Side-chain requirements of a nanobody against nickel superoxide dismutase

The site on this nickel superoxide dismutase from Pseudomonadota poses a mixed chemical problem. Its helices place acidic and basic side chains among leucines, and beside them runs a proline-rich loop. A binder has to cover the nonpolar surface while leaving the charged groups either paired or in contact with water.

The target sequence is: MFHKLLEKVDALVNFERASAHCDIPCKIYDPVSAQLAALSVIRFADLIEELNGENPAQLVRLVREKEIHAEKVKQEIRVIWGDYFKAPQIEKYPDVHELAHKIMMAGSACKQHTSRDKGVELLNLVNQFAEYFWSSKDVATYTATCPYPPAEQVVYPKLA

The starting nanobody (VHH) sequence is: QVQLVETGGGLVQPGGSLRLSCTASGYDFSKSAMNWVRQAPGKGLEWLSGIRKSGRPLFYVDSVKGRFTISRDNAKNTLYLQMNSLQPDDTAVYFCAREDFDYDTLIIRFYWGQGTQVTVSS

Modelled complex:
């Protein structure tokens, strides 16, 4: 009786491993982390423009953070693209590899430039990837303006 | 002490216009980006528009584009929102907000006024 209870717990954990320690792959995938990082790139580009060449120490700090967040977008997308998108998802979205590559290039452009436009391009590509992700789970999406700066268009899942 | 005081709210008929003002003190207004934010009854905050320290608008939310205009007068430490073609859905408390970026912590803090009530009703 005790062994069967433990087997039920193990079967649930094996299907989707959720761990507060995260020493084992949690298999929890959500494009929101990449979307938030892309929004942050746009915010840092805006803050860099507002400096207008003043305070070199603050400029270096903002550029460093912009590059960290642009790299975070690339890393978060690589994880979902590499680990979640398997044969069934790839058949449904045969251009997902091209989209992931475009995101890598757009992320690199955000590291090399301070233009807000590069951040918006990156966000738009990440939003397309988010649409593929949610659609692959039979979740409809909608686009709305995020309720905080930089107040850009973001793809959200319809969970209810 | 940072103070933001909104004025210019009131009752207006649908299709009407109002101009909101926000007078700032206790900091260098000319060095900060500013925002207008509203809260409709029973709803969350909505970021309507932001403006750079230079006076160039940063963004408008889609629901107000073409109807609302953000502006500032750095000599008067005053932020403005010109609201045209007002509709009942624009009924809310309107707040101005100062953005304060702390480069040491990388936190953007917002400082808020008390808000001004705008009511659009036939």
């Amino acid at each position: 009786m005790f062994h069967k209870l433990l087997e039920k717990v193990d079967a649930l954990v094996n299907f989707e491993r959720a761990s507060a320690h995260c020493d084992i792959p949690c298999k929890i995938y959500d494009p929101v982390s990449a979307q938030l990082a892309a929004l942050s790139v746009i915010r840092f580009a805006d803050l860099i423009e507002e400096l207008n060449g003043e305070n070199p120490a603050q400029l270096v700090r903002l550029v460093r953070e912009k590059e960290i967040h642009a790299e975070k977008v690339k890393q978060e997308i690589r994880v979902i693209w590499g680990d979640y998108f398997k044969a069934p998802q790839i058949e449904k979205y045969p251009d997902v590899h091209e989209l992931a590559h475009k995101i890598m290039m757009a992320g690199s452009a955000c590291k090399q430039h301070t233009s807000r436009d590069k951040g918006v391009e990156l966000l738009n590509l990440v939003n397309q990837f988010a649409e593929y992700f949610w659609s692959s789970k039979d979740v409809a999406t909608y686009t709305a303006t995020c309720p905080y700066p930089p107040a850009e268009q973001v793809v959200y899942p319809k969970l209810a | 002490q940072v103070q933001l005081v909104e004025t210019g709210g009131g009752l207006v008929q649908p299709g009407g216009s109002l101009r909101l003002s926000c007078t700032a003190s206790g900091y260098d207004f000319s060095k900060s980006a500013m925002n207008w934010v509203r809260q409709a009854p029973g709803k969350g905050l909505e970021w309507l528009s932001g403006i750079r320290k230079s006076g160039r608008p940063l963004f408008y939310v889609d629901s107000v584009k073409g109807r609302f205009t953000i502006s500032r007068d750095n000599a008067k430490n005053t932020l403005y929102l010109q609201m045209n073609s007002l509709q009942p859905d624009d009924t809310a408390v309107y707040f101005c907000a100062r953005e304060d970026f702390d480069y040491d912590t990388l936190i953007i803090r917002f400082y808020w006024g008390q808000g001004t009530q705008v009511t659009v009703s036939s």

Residues are numbered sequentially along each chain, not by an antibody scheme. All structures and binding effects here are computed, and experiments might show something different. Each round makes one edit to the reference, the best design so far, and only an edit that improves predicted binding is carried forward.

Round 1 makes the edit Y103->F in CDR3, where the tyrosine lies against target Q58 and its backbone hydrogen-bonds to target R61. Predicted binding is essentially unchanged. Phenylalanine keeps these contacts and also reaches target L62, which suggests that the hydroxyl contributes little.

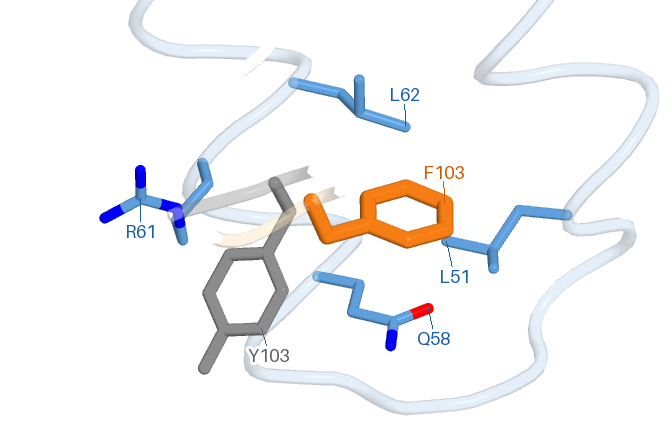
Y103->F near target L51, Q58, R61 and L62, with the old side chain gray, the new one orange and target residues blue. Each close-up shows one of several predicted models, with close polar atoms joined by dashes; the text counts only contacts that most of the models share.

Round 2 tests F110->V in CDR3, replacing a ring that rests on P149 in the target loop. The variant is a poorer predicted binder. It cannot be placed reliably on the target, so the idea that valine is too short to cover the proline is only an inference.

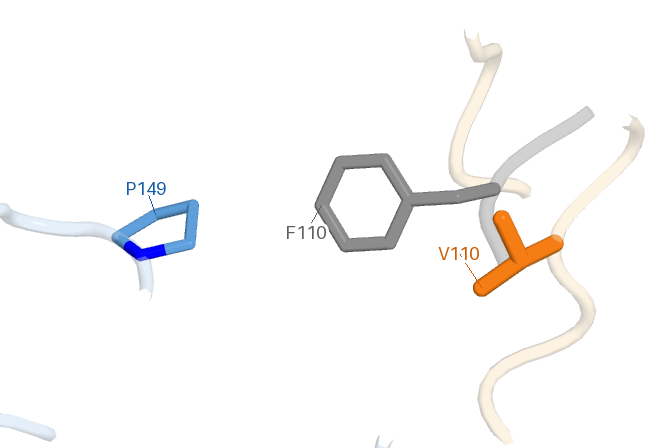
F110->V beside target P149.

In round 3, A33->M lengthens a CDR1 side chain that has no consistent contact with the target. Predicted binding is improved, and this variant becomes the reference. Methionine lies against target E50, and the added surface contact probably outweighs the loss of a salt bridge between binder K53 and target E54.

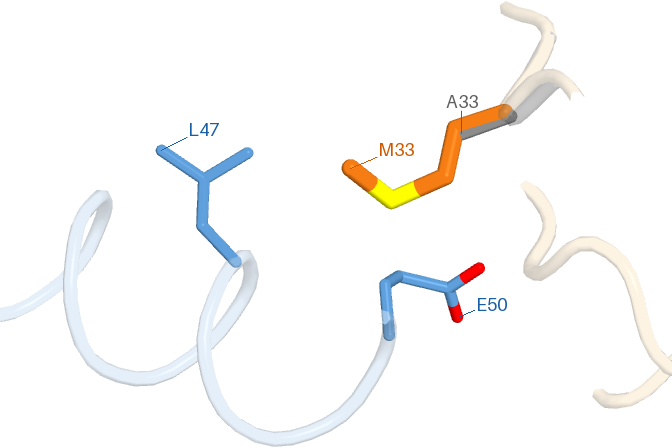
A33->M near target L47 and E50, with the old binder laid onto the new pose.

Round 4 applies L106->M to a CDR3 leucine that touches target E65. The edit is expected to make little difference. Methionine extends to target R61 and L62 as well as E65, but the wider contact brings no evident gain, perhaps because a more flexible chain costs more to hold in place.

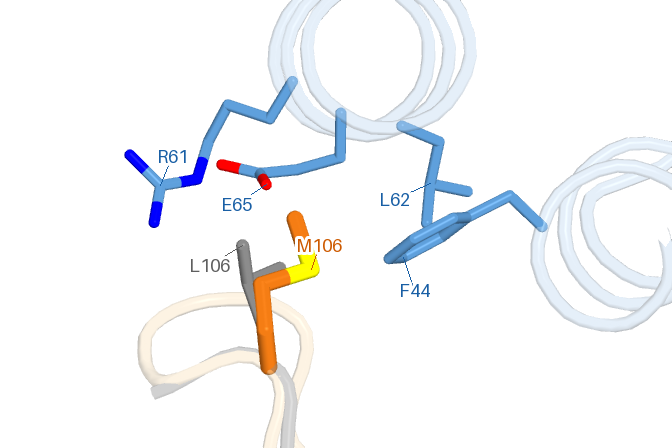
L106->M among target F44, R61, L62 and E65.

Round 5 moves to CDR2 with F59->E, at a ring that covers target A151. Predicted binding is reduced. No dependable bound arrangement emerges, though a carboxylate is plausibly a poor partner for the methyl group of alanine.

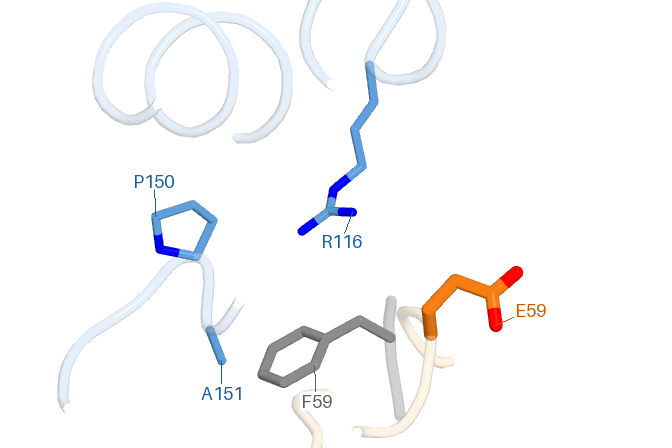
F59->E near target R116, P150 and A151, with the variant laid onto the earlier design's pose.

In round 6, F110->Y adds a hydroxyl to the ring that sits on target P149. Predicted binding stays about level, and the reference keeps phenylalanine. The binder shifts on the target, and the tyrosine hydrogen-bonds to target R43 in place of the proline contact, apparently an even trade.

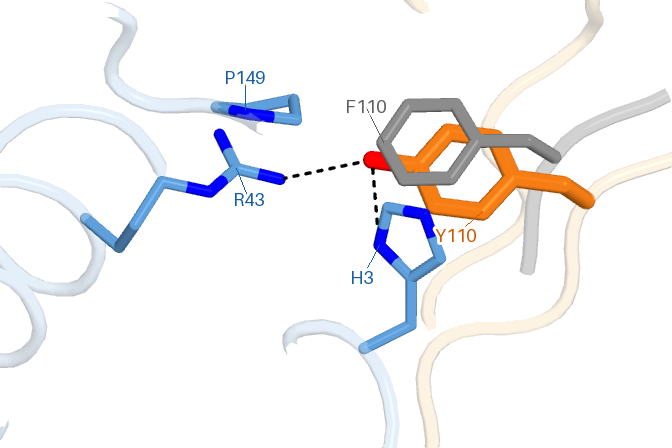
F110->Y with target H3, R43 and P149.

Round 7 introduces N35->Y in CDR1, where the asparagine makes no lasting contact with the target. The result is a much better predicted binder, and Y35 joins M33 in the reference. The new ring meets target P149, while binder W47 and R52 gain hydrogen bonds to the backbones of target P147 and D46, respectively. Tyrosine probably fills a gap over the proline and helps seat the binder against both loop and helix.

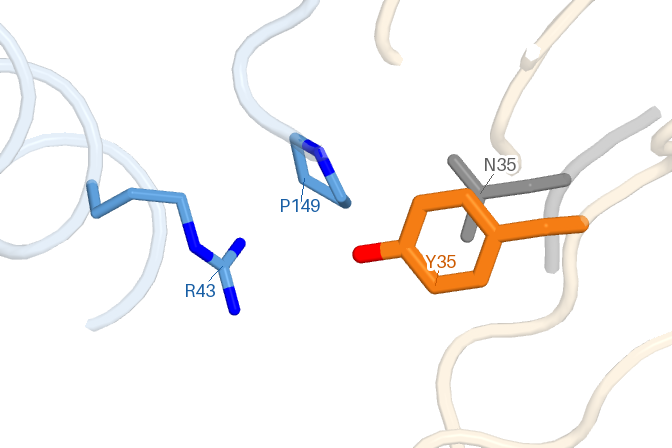
N35->Y near target R43 and P149.

Round 8 tests L106->K at the leucine lying against target E65. Predicted binding is sharply reduced. Lysine still touches E65 but forms no salt bridge with it, while binder D104 gains a hydrogen bond to target Q58 and a salt bridge with target R61. These contacts do not explain the loss; one possibility is the cost of an unpaired positive charge near R61, where uncharged leucine and methionine both fit.

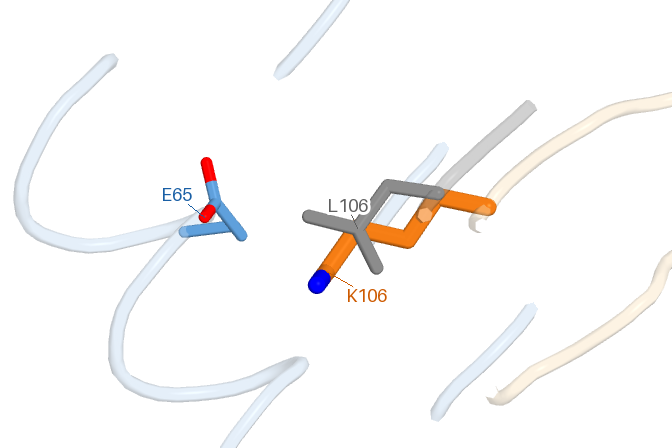
L106->K beside target E65.

Round 9 makes the edit R52->H in CDR2. The arginine forms salt bridges with target D46, E49 and E50, lies along the glutamates and hydrogen-bonds to the D46 backbone. The edit is expected to hurt badly. The variant's position on the target is uncertain, but a short, mostly neutral histidine is unlikely to span this acidic cluster or balance its charge.

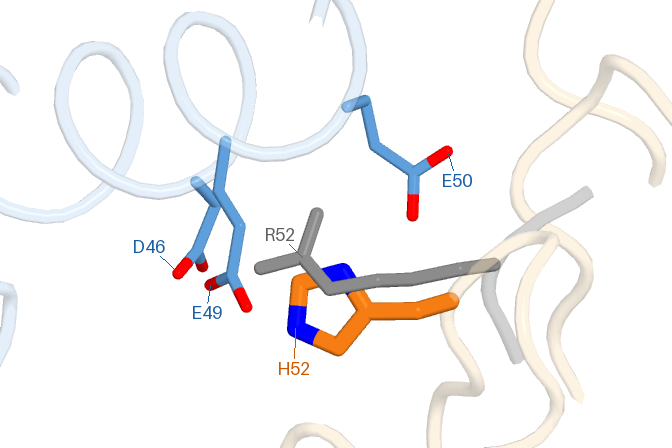
R52->H with target D46, E49 and E50.

In round 10, F59->Y alters the ring next to target A151. Predicted binding is about the same. Tyrosine keeps the alanine contact, which, taken with the glutamate result, suggests that the position accepts a polar tip as long as the aromatic face remains.

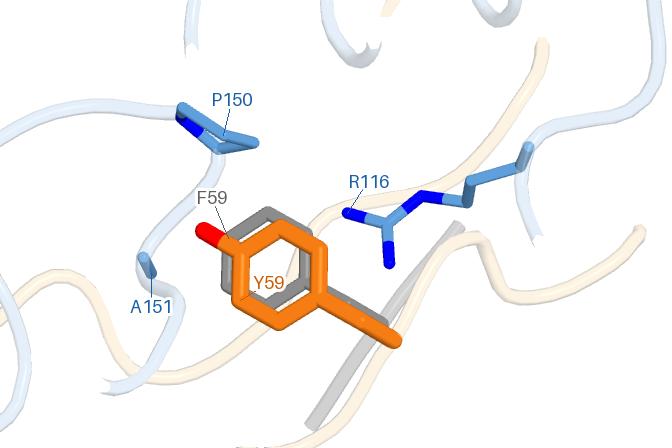
F59->Y near target R116, P150 and A151.

Round 11 tries F110->L, exchanging the ring on target P149 for a branched aliphatic group. This variant is a poorer predicted binder. Leucine holds no persistent contact with the target. Since valine also falls short and tyrosine is tolerated, the position seems to need the reach or flatness of an aromatic ring in addition to nonpolar character.

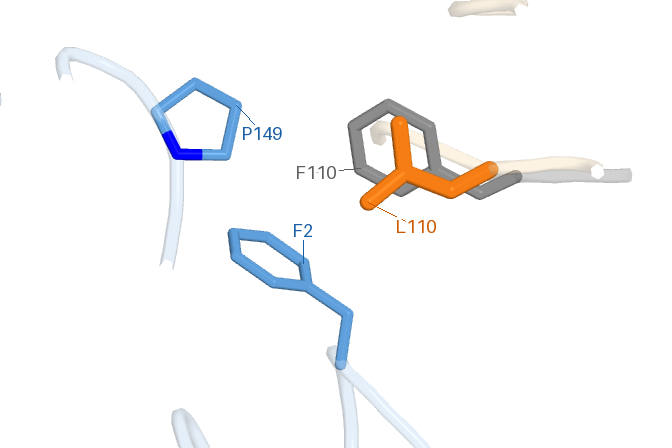
F110->L with target F2 and P149.

Round 12 applies Y35->H to the CDR1 tyrosine that meets target P149. Predicted binding is reduced. Histidine only grazes the proline, the hydrogen bonds from binder W47 and R52 to the target backbone disappear, and R52 loses its salt bridge with target D46. Those hydrogen bonds are also absent with asparagine, supporting the view that the larger ring steadies the surrounding interface.

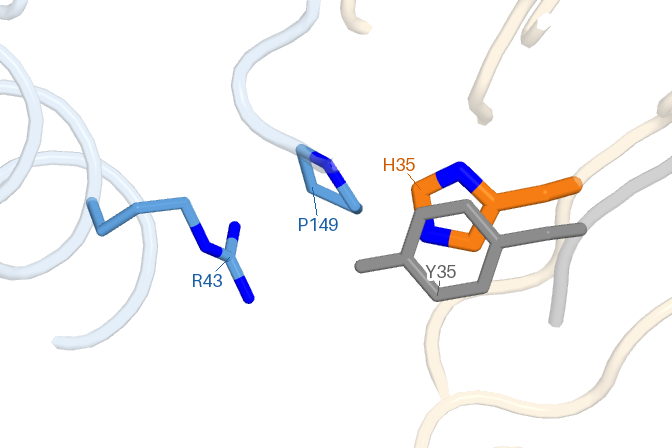
Y35->H near target R43 and P149.

Round 13 tests Y103->E in CDR3, where the tyrosine in the current reference lies against target L51, Q58 and L62. The variant is a far poorer predicted binder. Glutamate touches Q58 and hydrogen-bonds to target N55, and its backbone bonds to target Q58 and R61, but the leucine contacts are gone. The new bonds probably cannot repay the cost of drawing a charge out of water beside a nonpolar patch.

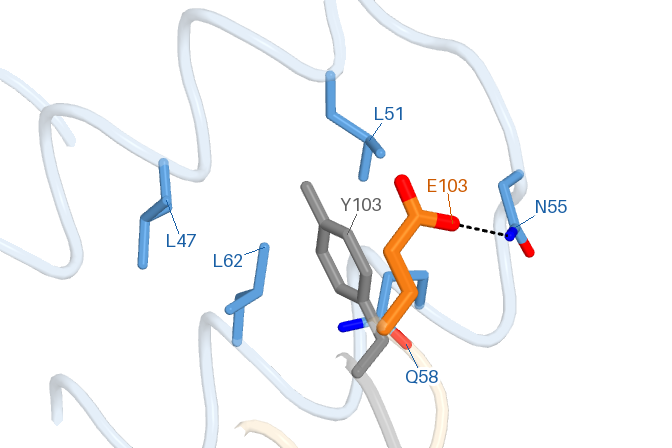
Y103->E among target L47, L51, N55, Q58 and L62.

In round 14, Y103->R replaces the same tyrosine, next to target L51, Q58 and L62, with a basic residue. Predicted binding is greatly reduced. Arginine lies along L51 and Q58 and makes a backbone hydrogen bond to Q58, but no longer touches L62. As both signs of charge fare badly, charge itself may be the difficulty here.

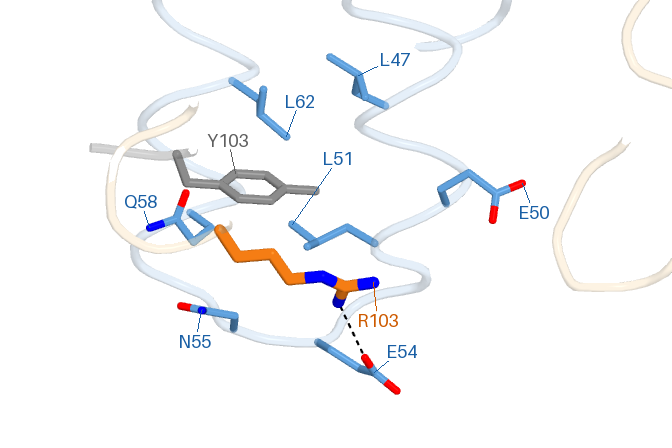
Y103->R near target L51, E54, N55, Q58 and L62.

Round 15 makes the edit M33->N at the CDR1 methionine that rests against target E50. It is expected to hurt considerably. The modelled complex is too uncertain to assign contacts. Asparagine is shorter and more polar, so it presumably cannot supply the nonpolar reach that also distinguishes methionine from alanine.

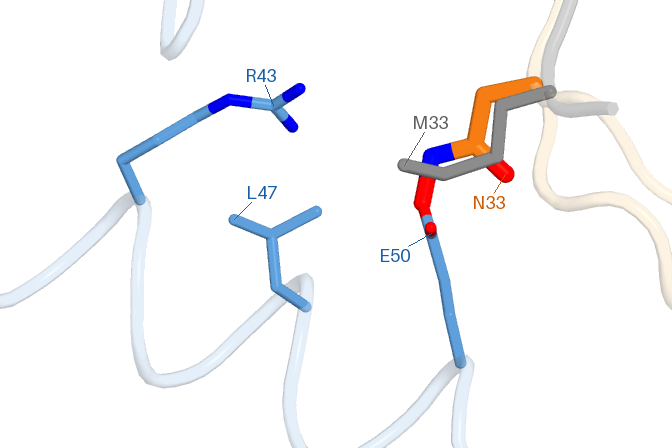
M33->N with target R43, L47 and E50.

Round 16 applies R52->S to the arginine paired with target D46, E49 and E50. Predicted binding is strongly reduced. Serine makes only marginal contact with E50, and binder L58 loses its contact with D46. Together with the histidine result, this points to a need for length and positive charge, though the variants do not separate these properties.

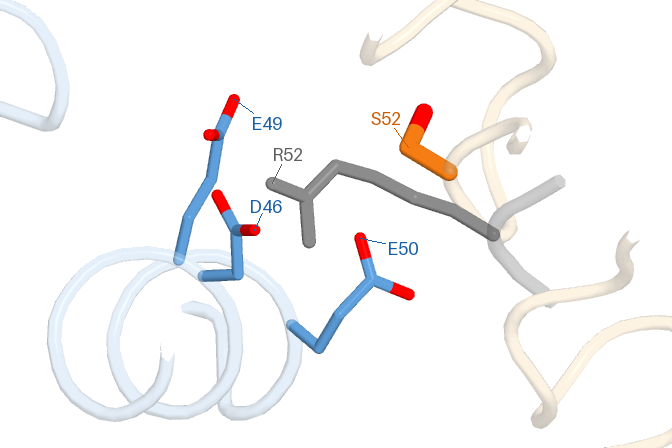
R52->S with target D46, E49 and E50.

Round 17 tests Y103->G, removing the side chain that contacts target L51, Q58 and L62. Predicted binding is improved, and G103 enters the reference. The glycine backbone hydrogen-bonds to target R61, binder D104 gains a salt bridge with R61, and binder L106 reaches target L62. Glycine may let CDR3 settle against the helix without bringing a charge to the leucines. The backbone bond alone is an unlikely explanation, because the glutamate variant makes it too.

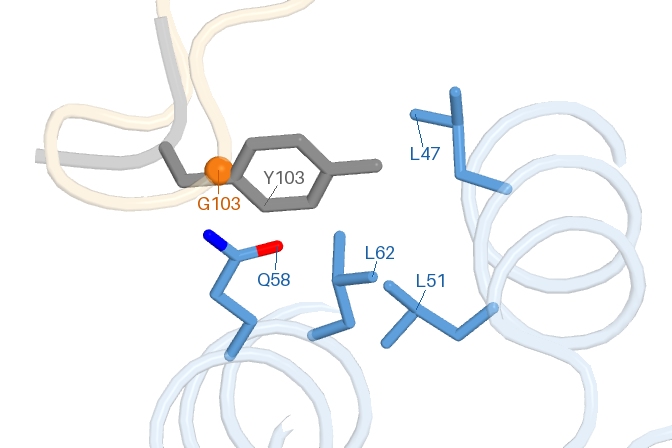
Y103->G near target L47, L51, Q58 and L62.

The best design overall carries A33->M, N35->Y and Y103->G. It is a far better predicted binder than the start, and its interface is modelled with confidence.

Its sequence is: QVQLVETGGGLVQPGGSLRLSCTASGYDFSKSMMYWVRQAPGKGLEWLSGIRKSGRPLFYVDSVKGRFTISRDNAKNTLYLQMNSLQPDDTAVYFCAREDFDGDTLIIRFYWGQGTQVTVSS

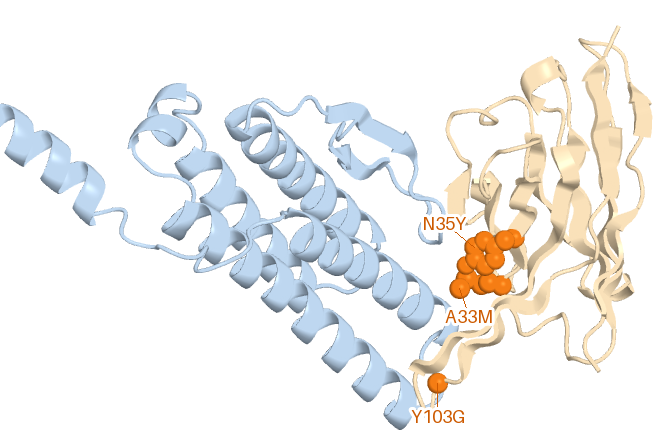
The whole final complex, with the target pale blue, the binder pale orange and the side chains that differ from the start as orange spheres.

On the acidic helix of the target, the predictions favor arginine at binder position 52, paired with target D46, E49 and E50, and a long nonpolar methionine at 33 against E50. At the proline-rich loop they favor aromatic rings: tyrosine at 35, which in the final design touches target P149 and hydrogen-bonds to target R43, and phenylalanine or tyrosine at 59 and 110. In CDR3 they favor glycine at 103 and leucine or methionine at 106. Binder W47 on the loop, F101 on target L47 and L62, and the salt bridges from binder R56, E99 and D104 to target E49, R43 and R61 also contribute contacts, though no edit tests them.

The predictions disfavor charged side chains at binder position 103, lysine at 106 and glutamate at 59, as well as shorter replacements at 33, 35 and 52 and aliphatic ones at 110. Added hydrogen bonds or salt bridges do not by themselves signal better predicted binding, particularly when the edit puts a charge where an uncharged side chain already fits.